The surface this nanobody covered on its target, a tail assembly chaperone, combined helices bearing nonpolar and polar side chains with acidic loops, one of which presented a tyrosine. All structures and binding outcomes described here were predicted by computation, not measured.

Target sequence: MTNNVFTLQALREETKKQFEPFAIKLSDGSQCELKSTLRLSKEDRKTVKDSIDALSKMDYEDDSPEGLDKVVEIISKIFYAVADKPAKLLSDLHDDDKHIQVALMTKVLNAWIEDTEAGEA

Starting nanobody: ELQLVESGGGLVQAGGSLTVSCAASGRSFSIYNLGWSRQAPGKERELVAVIRRDGSTKYADTVKGRFTISRDNAKNTLYLQMNSLKPEDTAMYYCAAFLVSPRPGAYWGQGTQVTVSG

This is the structural model for those sequences.
């Protein structure tokens, strides 16, 4: 019978998707995978939580080179905690214009947050 | 991706009150700092109120004491209660969600018009 597919199979598939990484294609054609929060160690979860909190407390009107460097530093900590190829990812997100670099890094971070929050629901 | 839709704008008399709202779609609402900016015709966009993810608030001097920003993470909704409205509060009001700053890399809504008549 075609409609006796088990509910447990559907639940298993949905559950496995929550553990799947967020993948981004790098400029060299390879993929960088960012872990689901469900896959993070306790230490890495703490690093991510503390880093997001630190970003949220920064002076959002500060676009000085020092302020932008601090943003790059904090987001880089997150990528080192969650990405399988953080150095390659950061190299691809680099731009000599720090406003562009921060915007790109922020867009990737936002995409990962949206994906991992959906997986946690 | 996080999408933001403002509502609640309209025409109000000077001295009156109005609440504008911003509904977010997405499951990450609680992670972001949220803000309201406004833009009057011929002027640059002005950030008027921010509520951080920890609930702390900051207001532009021009609206301090008259405007109250609040968030309801359970409803994915940001509010701006505007009291003692003045004609100079007339503007398009935009909500924003951001980790770092309300500029490129932030999420922005399409805006809701508030018009204060004298």
């Amino acid at each position: 019978m075609t409609n006796n597919v088990f509910t447990l199979q559907a639940l298993r598939e949905e559950t496995k998707k929550q553990f799947e990484p967020f993948a981004i294609k790098l400029s060299d054609g390879s993929q960088c995978e960012l872990k689901s929060t469900l896959r993070l160690s306790k230490e890495d979860r703490k690093t991510v939580k503390d880093s997001i909190d630190a970003l949220s407390k920064m002076d959002y009107e500060d676009d000085s080179p020092e302020g932008l460097d601090k943003v790059v530093e904090i987001i880089s900590k997150i990528f080192y905690a969650v990405a399988d190829k953080p150095a390659k990812l950061l190299s691809d997100l680099h731009d000599d214009d720090k406003h562009i670099q921060v915007a790109l890094m922020t867009k990737v971070l936002n995409a990962w947050i949206e994906d991992t929050e959906a997986g946690e629901a | 991706e996080l999408q933001l839709v403002e509502s609640g704008g309209g025409l109000v008399q000077a001295g009156g009150s109005l609440t504008v709202s911003c509904a977010a779609s997405g499951r990450s609402f609680s992670i972001y700092n949220l803000g309201w900016s406004r833009q009057a015709p011929g002027k640059e966009r002005e950030l008027v109120a921010v509520i951080r993810r920890d609930g702390s608030t900051k207001y532009a001097d021009t609206v301090k004491g008259r405007f109250t920003i609040s968030r309801d993470n359970a409803k994915n909704t940001l509010y701006l209660q505007m009291n003692s409205l003045k004609p100079e509060d007339t503007a398009m009001y935009y909500c924003a969600a951001f980790l770092v700053s309300p500029r490129p890399g932030a999420y922005w809504g399409q805006g809701t018009q508030v018009t204060v008549s004298g």

Numbering runs sequentially along each chain, without an antibody scheme. At the start, binder Leu47, Val50, Arg52, Phe98 and Pro102 surrounded target Tyr60, while Ser28 and Tyr32 in the binder's CDR1 loop hydrogen-bonded to target Glu114. Every substitution below was in the binder and was judged against the working design, the best one up to that point.

## Round 1: CDR1 and CDR2

Ser28Gly with Arg53Leu made the nanobody a far worse predicted binder. Ser28 had hydrogen-bonded to target Glu114, and Arg53 had rested against target Ser56. The variant had no reliable pose, so the lost hydroxyl and the lost charge both remained suspects.

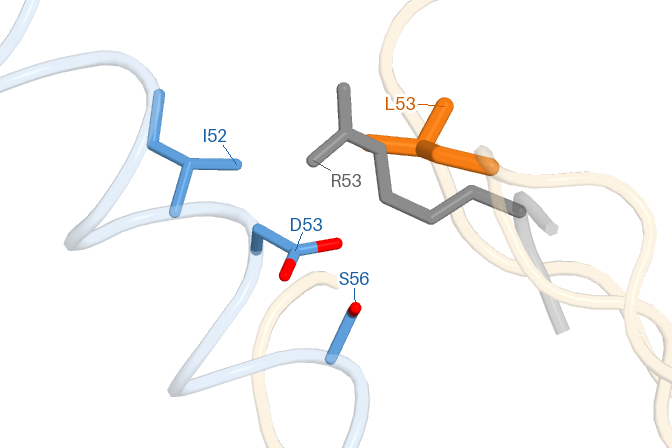
Arg53Leu is shown with the old side chain gray, the new one orange, and target Ile52, Asp53 and Ser56 blue. Each close-up shows one of several predicted models, with close polar atoms joined by dashes; a bond that most other predictions lack is treated as absent in the text.

## Round 2: Two threonines and a leucine

There was reason to expect far weaker binding from Tyr32Thr, Asn33Thr and Lys58Leu. Tyr32 had hydrogen-bonded to target Glu114 and Asn33 to the target's Ser56 backbone, while Lys58 grazed target Tyr60. No convincing complex emerged, perhaps because threonine was too short to keep those bonds.

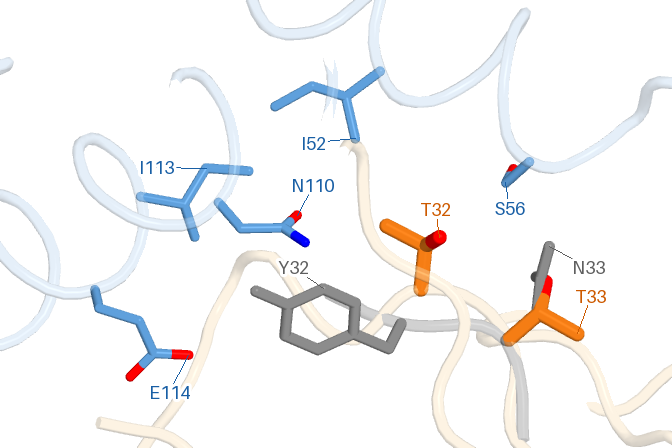
Tyr32Thr and Asn33Thr are overlaid on the earlier pose near target Ser56 and Glu114.

## Round 3: Rings in CDR1

With Arg27Tyr and Ser28His in place, predicted binding was much weaker than for the working design. Arg27 had lain against target Glu117 and Ala121, and Ser28 had bonded to target Glu114. The rings may have suited this acidic patch poorly, though the variant could not be placed with confidence.

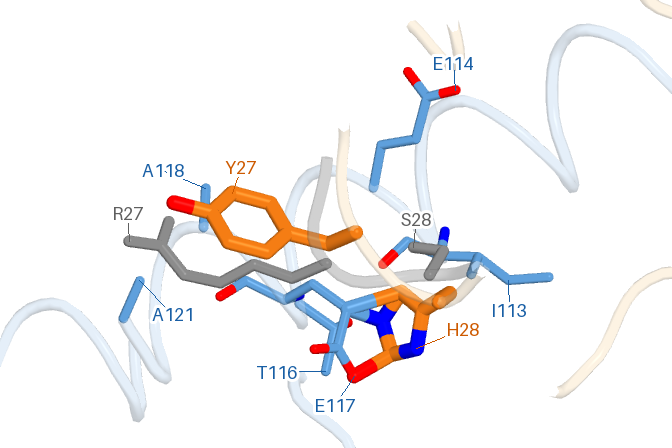
Arg27Tyr and Ser28His appear beside target Glu114, Glu117 and Ala121.

## Round 4: Positions 28 and 98

In simulations, the Ser28Asn and Phe98Val variant was predicted to bind far less favorably than the working design. The pair altered partners of both Glu114 and Tyr60 on the target, and without a trustworthy pose neither change could be singled out.

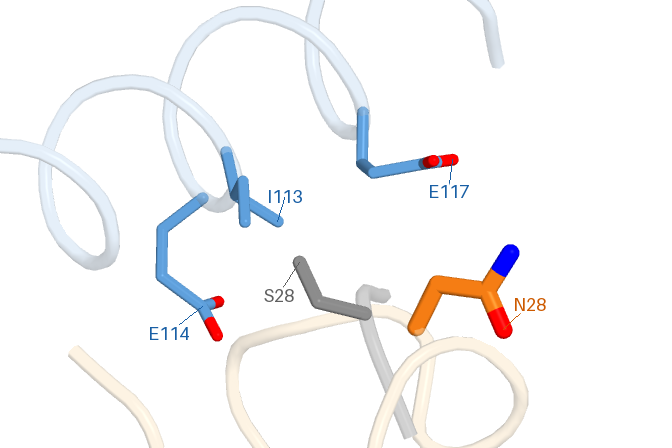
Ser28Asn is overlaid on the earlier pose near target Ile113, Glu114 and Glu117.

## Round 5: Positions 27 and 102

Arg27Val with Pro102Tyr worsened predicted binding. Val27 touched target Glu114 where arginine had met Glu117 and Ala121, and Tyr102 kept proline's contact with target Tyr60. Binder Tyr107 gained a hydrogen bond to target Glu114 as binder Ser28 lost its own. Removing a positive charge near glutamates may have contributed.

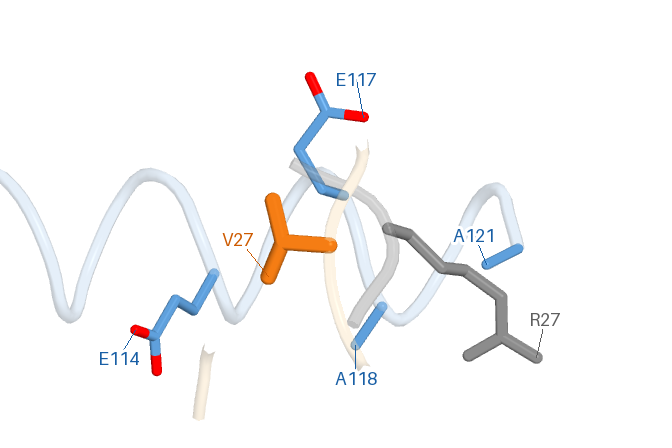
Arg27Val is shown with target Glu114, Glu117 and Ala121.

## Round 6: Valine and methionine

Ser28Val and Val100Met were expected to weaken binding. Val28 lay against target Ile113 and Glu117 but lacked serine's hydroxyl for bonding to Glu114. In CDR3, Met100 simply kept the contact with target Val71. The new packing apparently did not repay the lost hydrogen bond.

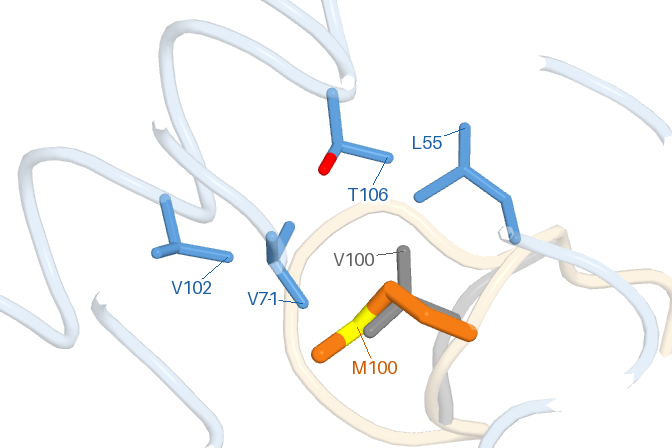
Val100Met is shown among target Leu55, Val71, Val102 and Thr106.

## Round 7: Along CDR1

With Gly26His, Ile31Glu and Tyr32Leu, computed binding fell far below that of the working design. Gly26 had skimmed target Glu114, Ile31 had touched target Ile113, and Tyr32 had bonded to Glu114. No dependable pose resulted. Leucine could not supply that bond, and the added glutamate plausibly repelled the acidic surface.

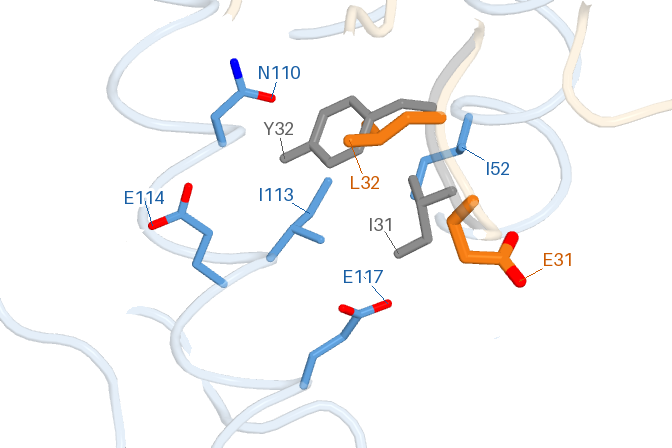
Ile31Glu and Tyr32Leu appear near target Ile113, Glu114 and Glu117.

## Round 8: Alanine and proline in CDR3

The Val100Ala and Gly105Pro variant was predicted to bind more favorably and became the working design. Ala100 still touched target Val71, while Pro105 gave up glycine's backbone hydrogen bond to target Asn110 and had no stable partner. Target Glu114 gained a bond from the backbone of binder Leu2, and binder Tyr107 shifted onto it from Asn110. Proline may have stiffened the loop helpfully, but neither substitution was tested alone.

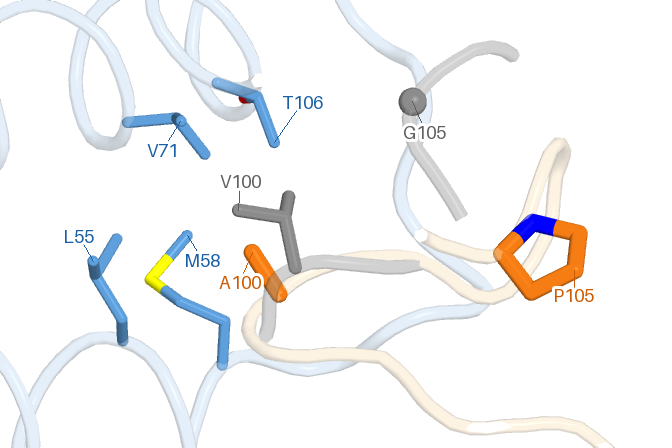
Val100Ala and Gly105Pro are shown with target Leu55, Val71 and Thr106.

## Round 9: Positions 31 and 104

Ile31Val with Pro104Lys made predicted binding much worse. Val31 settled against target Ile113 and Glu117, where isoleucine had by now only brushed Ile52 and Ile113. Position 104 had no lasting contact before or after, yet binder Phe98 came away from target Tyr60, suggesting that CDR3 had changed shape.

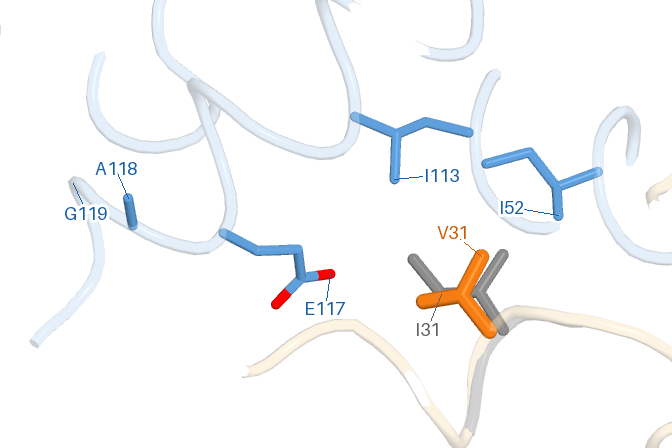
Ile31Val is shown near target Ile52, Ile113 and Glu117.

## Round 10: A valine and two glycines

With Ile31Val, Arg103Gly and Ala106Gly, there was reason to expect stronger binding, and all three were carried forward. Val31 rested on target Ile113. The glycines surrendered only glancing contacts, with target Tyr60, Glu61 and Asn110, while binder Leu99 gained nonpolar packing against target Leu109 and Ile113. Since Ile31Val was tolerated here, Pro104Lys looked the likelier problem in round 9.

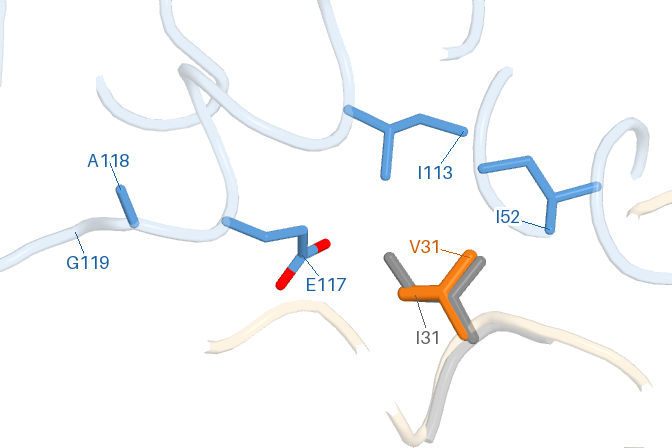
Ile31Val appears with target Ile52, Ile113 and Glu117.

## Round 11: Positions 31 and 53

With Val31Thr and Arg53Ile in place, modelled binding was far weaker than for the working design. There, Val31 touched target Ile113 and Arg53 formed a salt bridge with target Asp53. The variant found no reliable pose, plausibly because it made a nonpolar contact more polar and removed half of a charge pair.

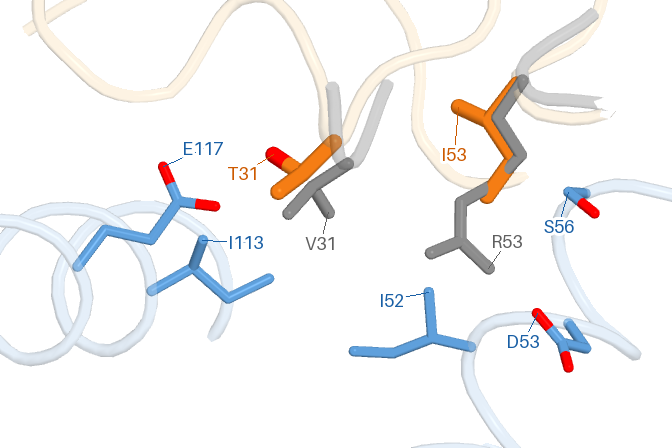
Val31Thr and Arg53Ile are shown with target Asp53, Ser56 and Ile113.

## Round 12: Positions 53 and 107

In simulations, the Arg53Ile and Tyr107Phe variant showed far less favorable computed binding, and its placement was uncertain. Phenylalanine retained the ring that had lain against target Asn110 and Glu114, whereas isoleucine could not pair with target Asp53, making it the more probable cause.

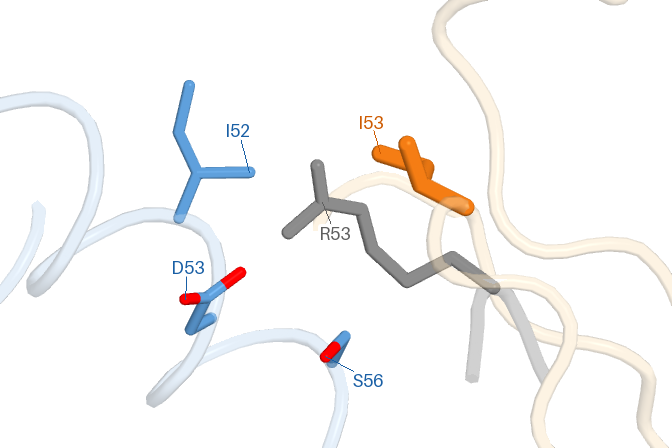
Arg53Ile appears beside target Ile52, Asp53 and Ser56.

## Round 13: Across the CDRs

Arg27Lys, Arg52Ser and Ser101Pro gave a far worse predicted binder, with no credible pose. Arg27 had touched target Glu117, and Ser101 had grazed target Tyr60. Arg52 had done more, lying against Tyr60 while hydrogen-bonding to the target backbone at Ser56 and Met58. Serine probably could not span those partners.

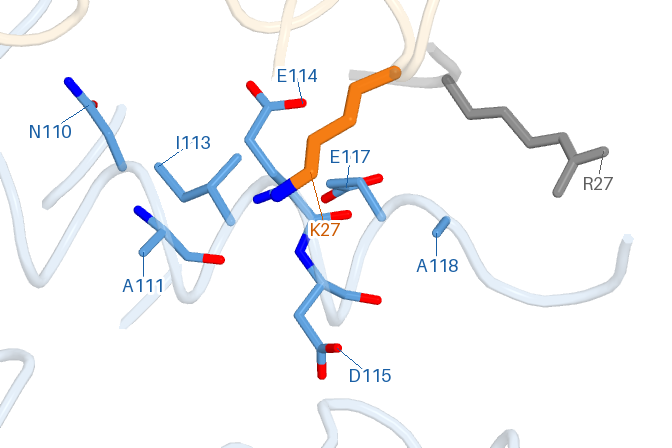
Arg27Lys is overlaid on the earlier pose near target Glu114 and Glu117.

## Round 14: Along CDR3

Ala100Val, Pro104Asp and Pro105Gly were expected to weaken binding. Val100 firmed up a light contact with target Val71, and Asp104 newly reached target Val102. Gly105 kept a backbone bond to target Asn110 that Pro105 had by then acquired, but lost its packing against Thr106. Meanwhile binder Ser28 and Tyr32 released target Glu114, and Val31 left target Ile113, so CDR3 changes seemed able to unseat CDR1.

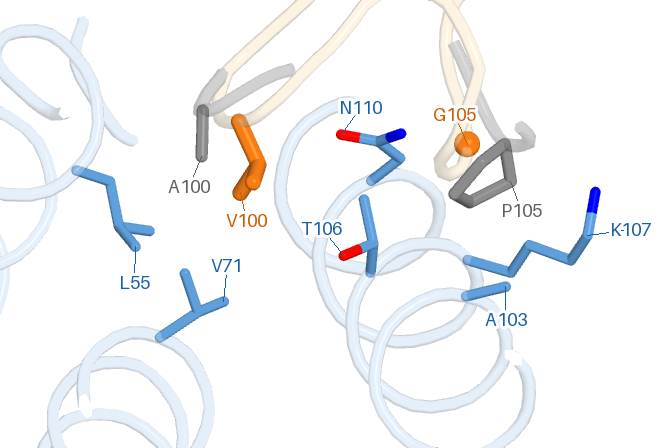
Ala100Val and Pro105Gly are shown with target Val71, Thr106 and Asn110.

## Round 15: Methionine and threonine

With Val31Met and Arg53Thr, predicted binding was much weaker than for the working design, and no clear pose formed. Methionine might have crowded valine's place on target Ile113, but the simpler inference was again the missing salt bridge to target Asp53.

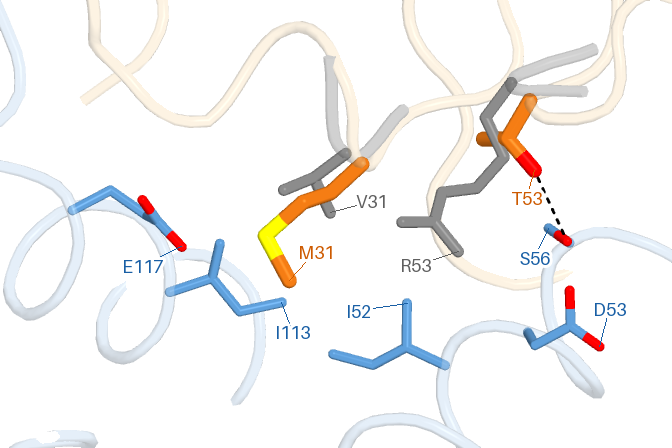
Val31Met and Arg53Thr appear with target Asp53, Ser56 and Ile113.

## Round 16: Positions 58 and 107

The Lys58Arg and Tyr107Phe variant showed more favorable modelled binding and became the working design. Lys58 in CDR2 had paired only with target Glu61. Arginine, with its broader charged group, bridged target Asp59 and Glu61 and lay against Tyr60. Phe107 kept tyrosine's contacts with target Asn110 and Glu114, while binder Leu99 left target Leu109 and Ile113. The contacts pointed to Arg58, although it was never tested alone.

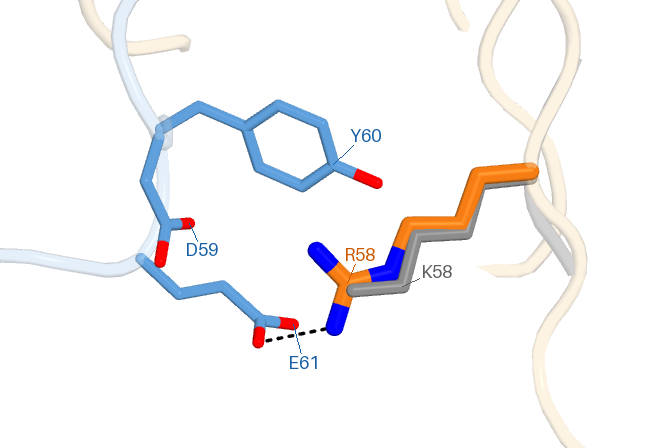
Lys58Arg is shown with target Asp59, Tyr60 and Glu61.

## Round 17: Branched side chains in CDR3

Ala100Val with Pro102Ile made the nanobody a worse predicted binder. Where alanine had made only light contacts, Val100 pressed against target Leu55, Val71 and Thr106. Ile102 abandoned target Tyr60 for Asp62, Asp63 and Leu68. Binder Arg58 lost its bridge to target Glu61, and Pro105 left target Ala103 and Thr106. These losses apparently outweighed the added packing.

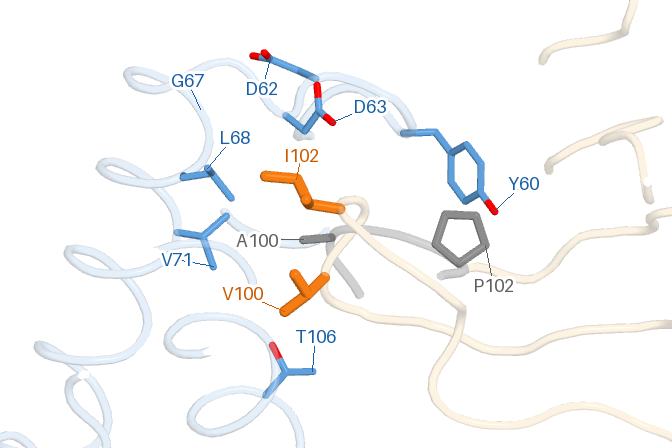
Ala100Val and Pro102Ile appear with target Tyr60, Asp62, Asp63, Leu68 and Val71.

The best design overall came from round 16 and was predicted to bind far better than the start, with a confidently modelled interface. It carried Ile31Val, Lys58Arg, Val100Ala, Arg103Gly, Gly105Pro, Ala106Gly and Tyr107Phe.

Final nanobody: ELQLVESGGGLVQAGGSLTVSCAASGRSFSVYNLGWSRQAPGKERELVAVIRRDGSTRYADTVKGRFTISRDNAKNTLYLQMNSLKPEDTAMYYCAAFLASPGPPGFWGQGTQVTVSG

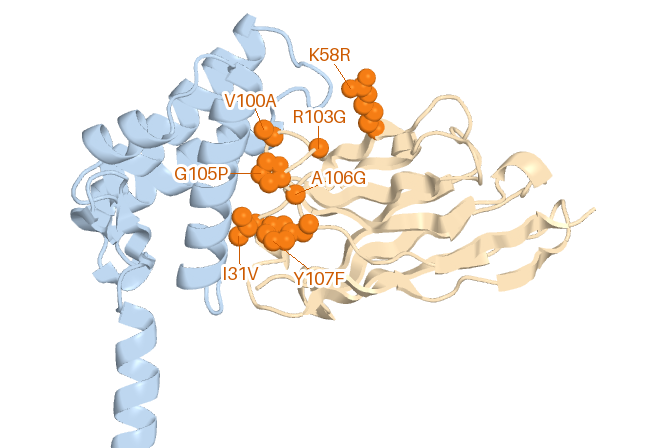
The final complex shows the target pale blue, the binder pale orange, and side chains changed from the start as orange spheres.

The predictions favored a binder that enclosed target Tyr60 with Leu47, Val50, Phe98 and Pro102, supported by three CDR2 arginines: Arg52 for the target backbone, Arg53 for target Asp53, and Arg58 for target Asp59 and Glu61. They also favored keeping binder Asn33 on the target's Ser56 backbone, the hydroxyls of Ser28 and Tyr32 on target Glu114, a compact nonpolar residue at 31 against target Ile113, and an aromatic ring at 107. CDR3 fared best with alanine at 100 and prolines at 102, 104 and 105.

Because substitutions always came in groups, these preferences remained inferences. The changes to avoid were those that removed the CDR2 arginines, broke the hydrogen bonds to target Glu114, or added CDR3 bulk at the expense of existing contacts.